A nanobody against the putative quinol monooxygenase YgiN

The nanobody covers a largely helical surface of YgiN, a putative quinol monooxygenase from Pseudomonadota. One helix presents a run of mostly nonpolar side chains and a histidine, with strand residues and a second helical segment nearby. All structures and changes in binding described here come from computation, and no experiment has checked them.

Target sequence: MIHVVAIITTEAGKRAEVLEAFAKIVPLVHAESGCIEYQPVTDADGAGSNQTPLGPDTFIVAEKWASMDELKAHSASDHMAEYARTVKGLIAGRKVHILN

Starting nanobody, numbered sequentially along the chain: EVQLVESGGGVVQPGRSLRLSCAASGFTFDNYVDHWVRQAPGKGLEWIGNIKKDGTTNYNPSLKSLVTISRDDSTNTLYLQMNSLRAEDTAIYYCARVEIDPADPRKGILSWGKGTLVTVSS

Predicted starting complex, target first:
Amino acid sequence: MIHVVAIITTEAGKRAEVLEAFAKIVPLVHAESGCIEYQPVTDADGAGSNQTPLGPDTFIVAEKWASMDELKAHSASDHMAEYARTVKGLIAGRKVHILN
Amino acid sequence: EVQLVESGGGVVQPGRSLRLSCAASGFTFDNYVDHWVRQAPGKGLEWIGNIKKDGTTNYNPSLKSLVTISRDDSTNTLYLQMNSLRAEDTAIYYCARVEIDPADPRKGILSWGKGTLVTVSS
């Protein structure tokens, strides 16, 4: 079981555009071998003072993969390459934590 | 040519159940994965779950107890059963199909329906 937390910061005001492009490839990711969880998330409402906000220009992708080989195949997929090309210039920062 | 047509949306009271349908036509390949996805007002897309060609289902863990996906292969129709509906389940519900081309099985071909609106009025 491989857990991934991908923290994506967009250029200011671009998060909705990036999430729209991301959403178009989500069903393709869920069709990949070894994909157990793949969900873009943003700040929840109602969490109160316990929450450290991501802010309006950041989202997280919460992922689970059955194996490292399947995660590597995901990273090399055509639809991930097309997504990266579509959002080129809209991403300010990306931090990816690969955990088990 | 290829078509995915959702139906069964409408206004429903909280606590009730609703079944959505998605009729698929015009598709070429016989290996595919079917999905339900929803978008609540002002929110991003949320993947609900899928059903593979062999009938295996996978669900978004946060929705797992509330939804059931099935497919009738004789009518090429995908279903989403939703139970104990809440106001936060108000959304446009889309079906989607990822076809697997046997000539390039690592490359999926994604088609989307136009969506059906479900409004859960409190």

At the start, the binder's CDR3 residues Val98 and Leu110 lie against target Pro27 and Leu28, and its CDR1 residue His35 hydrogen-bonds to the Pro27 backbone. Framework residues Leu45, Trp47 and Trp112 cover more of the same helix. Each mutant is made from, and compared with, the current lead, initially this design.

N50Y/L110F lowers predicted affinity. Aromatic rings replace CDR2 Asn50, which grazes target His30, and binder Leu110, which covers target Pro27 and Leu28. The mutant cannot be placed reliably on the target. Crowding is plausible, but either ring could be responsible.

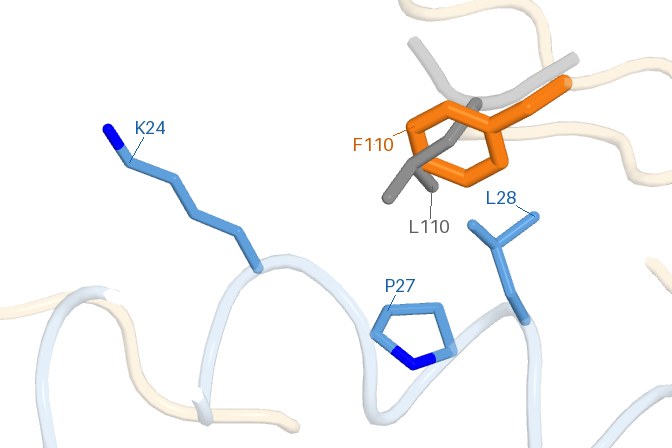
L110F beside target Lys24, Pro27 and Leu28, with the old side chain gray, the new one orange and target residues blue. Throughout, dashed lines are the polar contacts of just the one model drawn; a bond that most other predictions lack is treated as absent in the text.

A96I is predicted to be harmful. Ala96, at the base of CDR3, only just reaches target Pro27, and isoleucine there leaves the binding geometry uncertain. The position may lack room for a larger, branched side chain.

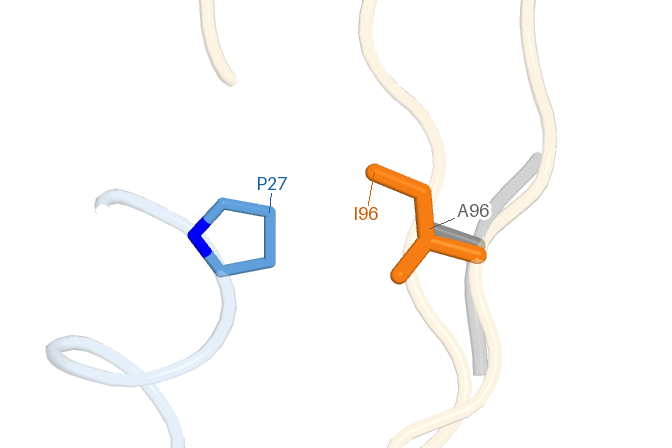
A96I beside target Pro27.

N50I/L110K is a poorer predicted binder. It puts a hydrocarbon near the target's polar His30 and a charge where leucine meets its nonpolar Pro27 and Leu28. Burying lysine would be costly, but no dependable model emerges, and the two effects cannot be separated.

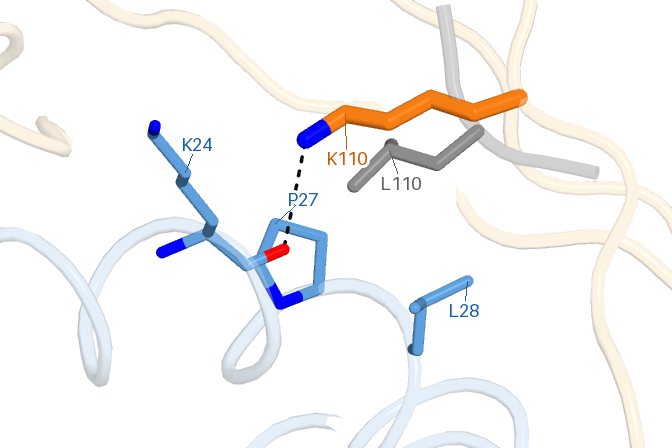
L110K with target Lys24, Pro27 and Leu28.

With N50F/V98I, predicted affinity falls sharply. Binder Val98 nestles among target Pro27, Leu28 and Ala31, where even one more carbon might not fit. The new ring near target His30 could equally be at fault, and the mutant has no well-defined placement to settle the matter.

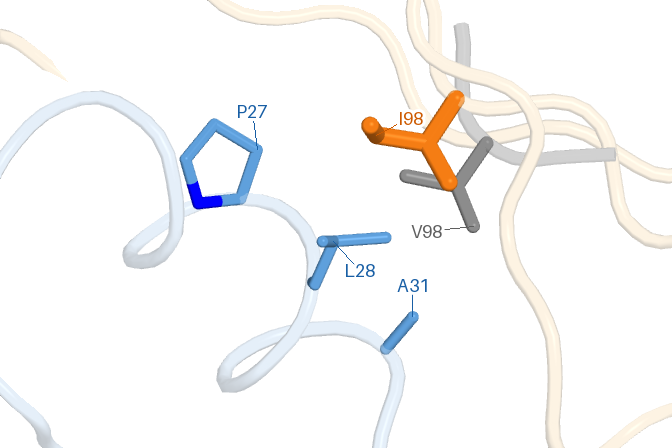
V98I with target Pro27, Leu28 and Ala31.

L110G is predicted to be very harmful. Glycine removes the side chain that covers target Pro27 and Leu28, and no reliable complex remains. Lost nonpolar contact is the likely cause, perhaps compounded by a more flexible CDR3.

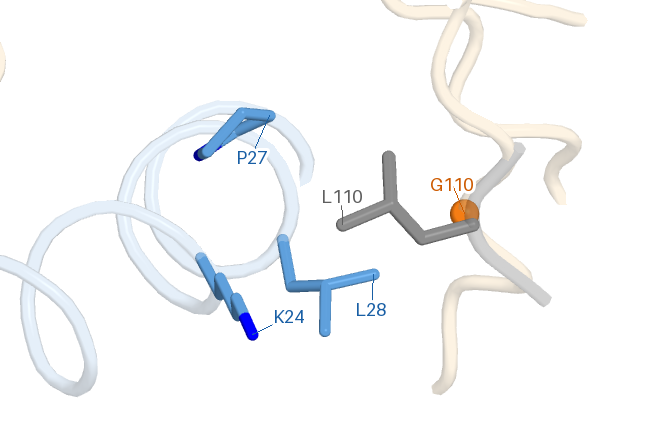
L110G near target Lys24, Pro27 and Leu28.

V98Y gives a much poorer predicted binder. The compact valine fits against target Pro27, Leu28 and Ala31, whereas the tyrosine mutant finds no convincing orientation. This single mutation suggests that the space is too tight for a large ring with a polar tip.

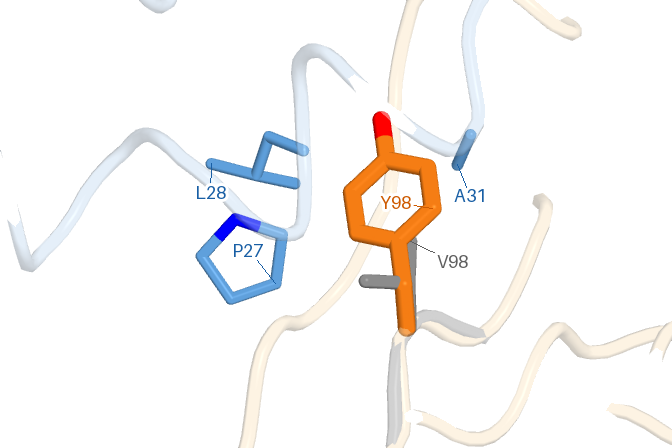
V98Y laid onto the earlier design's pose, with target Pro27, Leu28 and Ala31.

N50D/G108V is inferior by the score. The original residues make only glancing contacts, binder Asn50 with target His30 and CDR3 Gly108 with target Leu28. The mutant's placement is uncertain, so the contacts do not reveal which mutation matters.

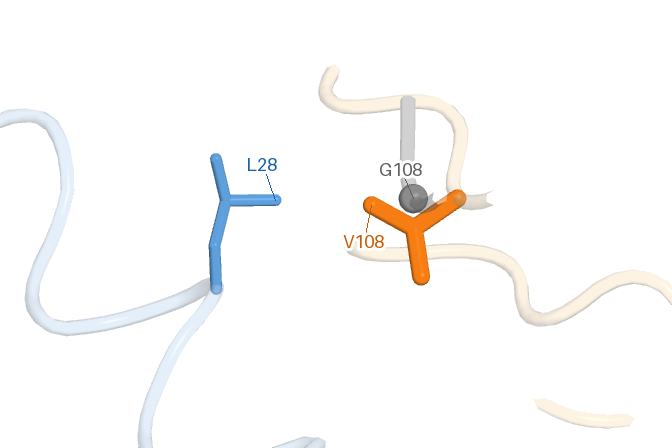
G108V beside target Leu28.

H35V/L110W leaves predicted affinity about the same and is not kept. Binder Val35 still touches target Pro27 but gives up the backbone hydrogen bond and the contact with target His30, while Trp110 takes over leucine's packing. The nanobody shifts, losing framework contacts with target Ala23, Lys24 and Gln39. In apparent compensation, its Val33 meets target His30, its Asn50 hydrogen-bonds to that histidine, and its Lys52 bonds to the backbone of target Cys35.

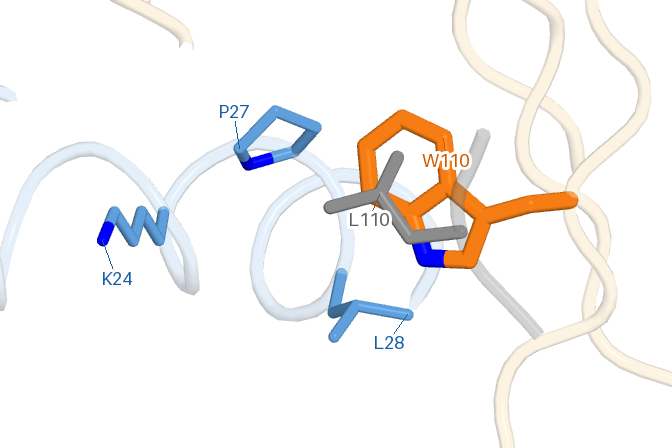
L110W with target Lys24, Pro27 and Leu28.

N50D alone raises predicted affinity and becomes the current lead. Aspartate, like asparagine, merely brushes target His30, and binder Trp112 loses touch with target Lys24, so the contacts do not explain the gain. A carboxylate may suit the histidine's surroundings electrostatically. The result also implicates G108V in the earlier pair, perhaps because valine restricts the loop's backbone.

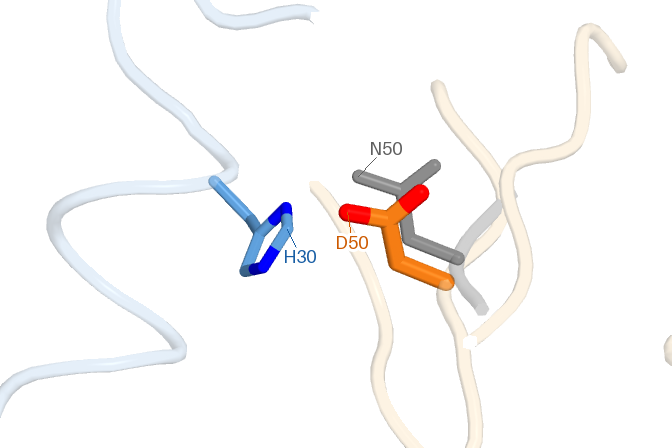
N50D beside target His30.

With N58K/G108S the modelled interface improves, and both mutations are carried forward. CDR2 Asn58 scarcely reaches target His30 and Ile36. The longer lysine lies against His30 and hydrogen-bonds to its side chain and to the backbones of target His30 and Cys35. Binder Ser108 stays at the fringe of target Leu28, so lysine is the likelier contributor, although it is not tested alone.

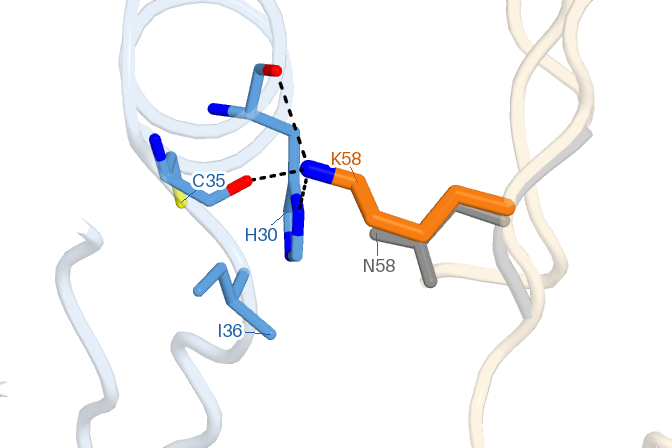
N58K with target His30, Cys35 and Ile36.

L110N makes predicted affinity fall steeply. Asparagine still touches target Leu28, as leucine does in the current lead. The difference is probably chemical, since an amide gives up water to lie against a hydrocarbon that offers no hydrogen bond in return.

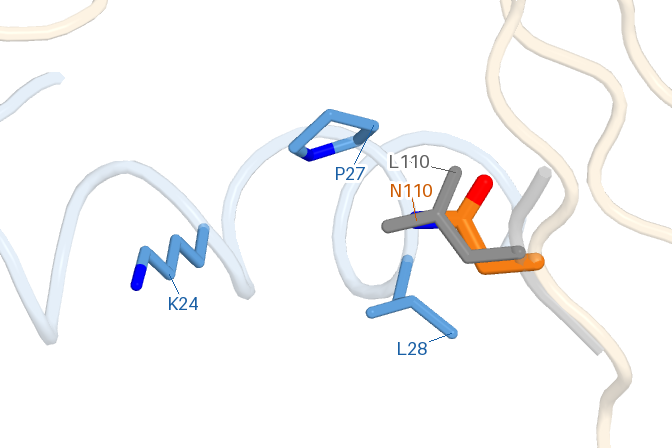
L110N near target Lys24, Pro27 and Leu28.

K58S/R106Y is far inferior by the score. The short serine loses all of lysine's bonds to target His30 and Cys35. In CDR3, the main-chain hydrogen bond from Arg106 to the backbone of target Asp78 dwindles to a faint contact with tyrosine. Either loss could matter, and renewed packing of binder Trp112 against target Lys24 does not offset them.

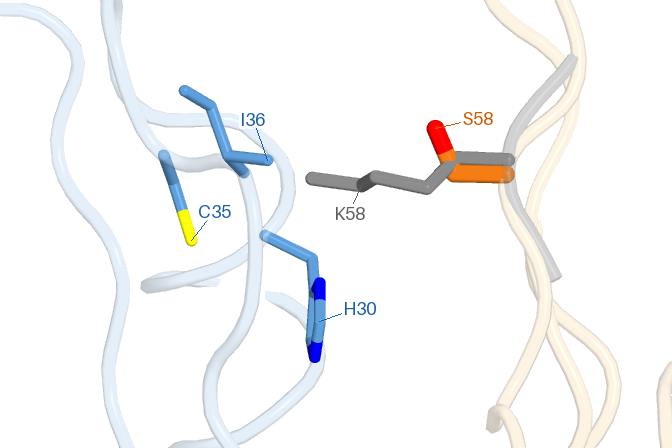
K58S with target His30, Cys35 and Ile36.

F29S/L110I is a better predicted binder and takes over as the current lead. Binder Ile110 spans target Pro27 and Leu28, where the preceding lead's leucine covers only Leu28, and framework Trp47 now reaches Pro27 too. Isoleucine's shape may fit the helix more closely. CDR1 position 29 has no consistent target contact before or after, though it could act indirectly.

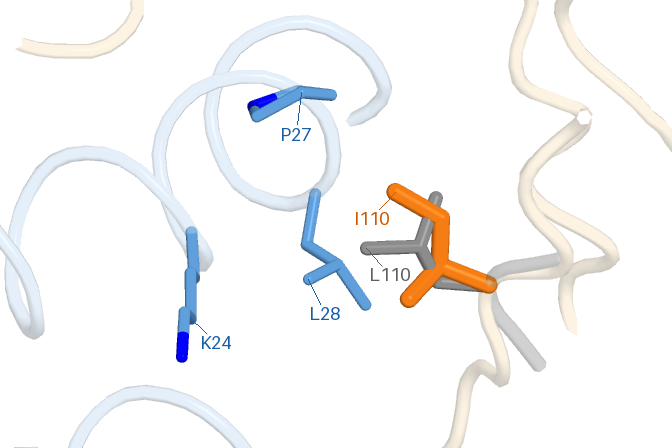
L110I with target Lys24, Pro27 and Leu28.

D50S/R106K is predicted to be harmless but brings no clear gain, and the current lead stands. Binder Lys106 keeps the backbone bond to target Asp78 while losing arginine's contact with target Ser77. Binder Ser50 drops the marginal contact with target His30. Both lost contacts seem dispensable here, unless opposing effects cancel.

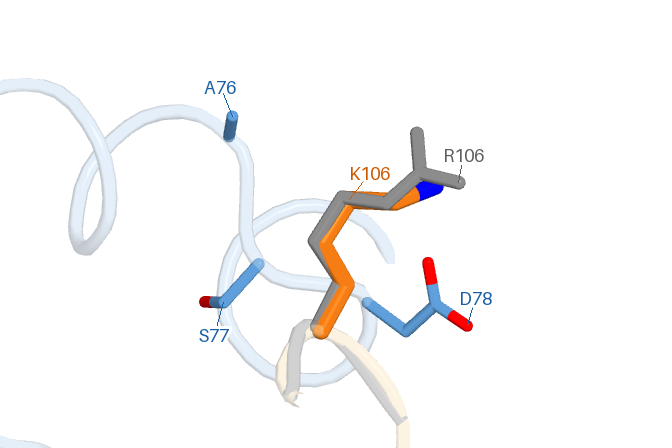
R106K with target Ala76, Ser77 and Asp78.

Under K58L/S108Y the modelled interface deteriorates badly. Binder Leu58 rests on target Ile36 but cannot reproduce lysine's hydrogen bonds to target His30 and Cys35. Binder Tyr108 gains packing against target Ala31, Glu32 and His79. The added surface apparently cannot replace those polar bonds, and may carry a cost of its own.

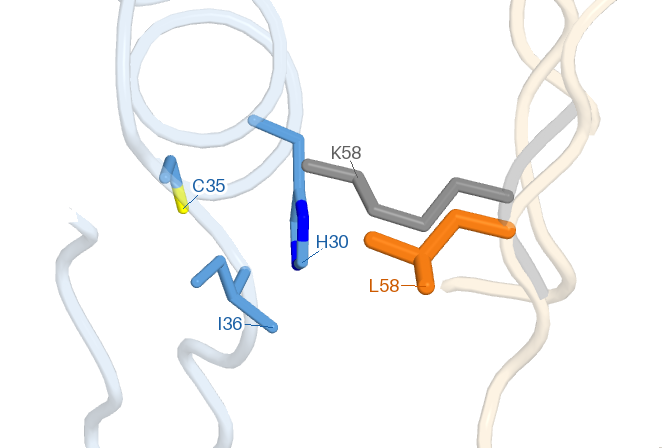
K58L with target His30, Cys35 and Ile36.

V98I/R106Y greatly lowers predicted affinity. It enlarges the valine facing target Pro27, Leu28 and Ala31 and replaces the arginine that meets target Ser77 and Asp78. No trustworthy complex results. Each mutation has appeared in another strongly unfavorable pair, making both suspect without isolating either.

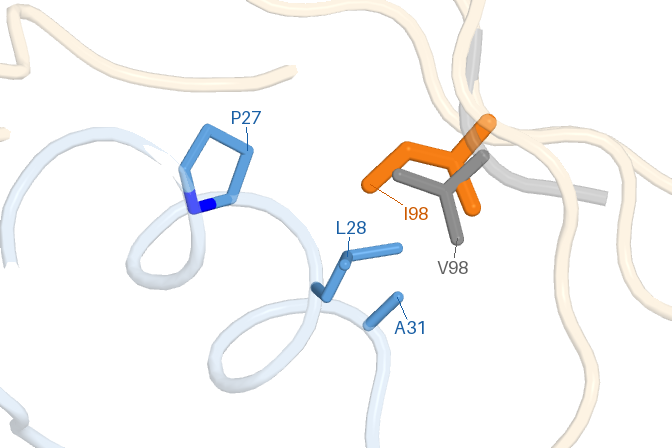
V98I beside target Pro27, Leu28 and Ala31.

I100Y/I110V is a far poorer predicted binder. Tyrosine hardly meets target Ala31, which CDR3 Ile100 covers, and the shorter binder Val110 retains target Leu28 but loses Pro27. Binder Trp47 and Val98 also withdraw from Pro27 and Ala31 respectively, although binder Trp112 regains target Lys24. Together the mutations seem to loosen the fit along the helix.

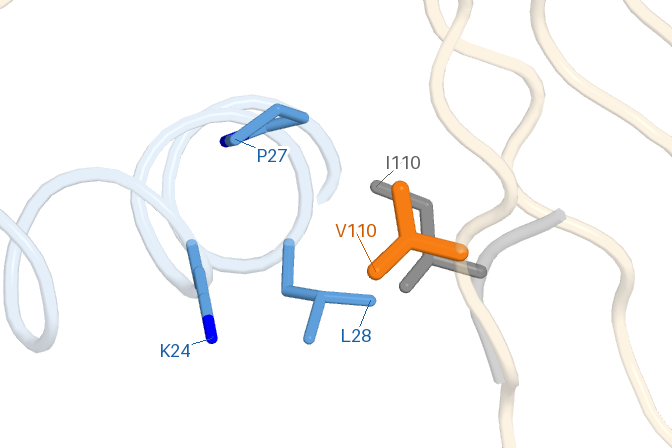
I110V with target Lys24, Pro27 and Leu28.

The best design of the series carries F29S/N50D/N58K/G108S/L110I and is a far better predicted binder than the start, with a confidently modelled interface.

Final sequence: EVQLVESGGGVVQPGRSLRLSCAASGFTSDNYVDHWVRQAPGKGLEWIGDIKKDGTTKYNPSLKSLVTISRDDSTNTLYLQMNSLRAEDTAIYYCARVEIDPADPRKSIISWGKGTLVTVSS

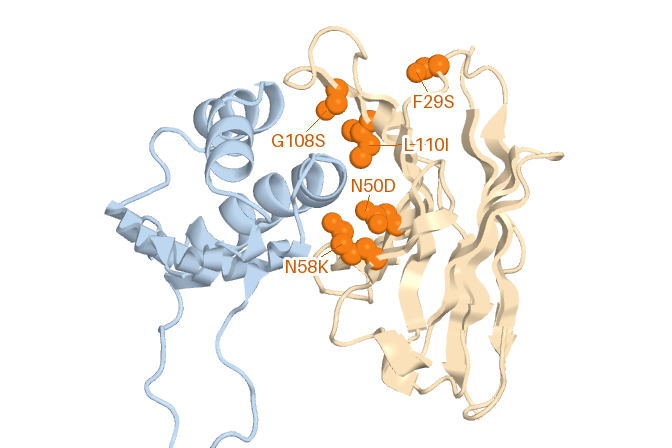
The whole final complex, with the target pale blue, the binder pale orange and side chains that differ from the start as orange spheres.

The predictions favor a close nonpolar fit over target Pro27, Leu28 and Ala31, supplied by binder Val98, Ile100 and Ile110. The binder's Val33, His35, Leu45, Trp47 and Trp112 complete the cover of the helix. At its edge, the preferred design has lysine at binder position 58, long enough to donate hydrogen bonds to target His30 and Cys35. Aspartate is preferred to asparagine at binder position 50, and either arginine or lysine at 106 preserves the backbone bond to target Asp78.

On the binder, the predictions disfavor isoleucine at 96, tyrosine at 98, valine at 108, and glycine or a polar amide at 110. Paired mutations warn, less decisively, against replacing Lys58, enlarging Val98 even slightly, shortening Ile110, or placing aromatic rings at 50, 100 or 106.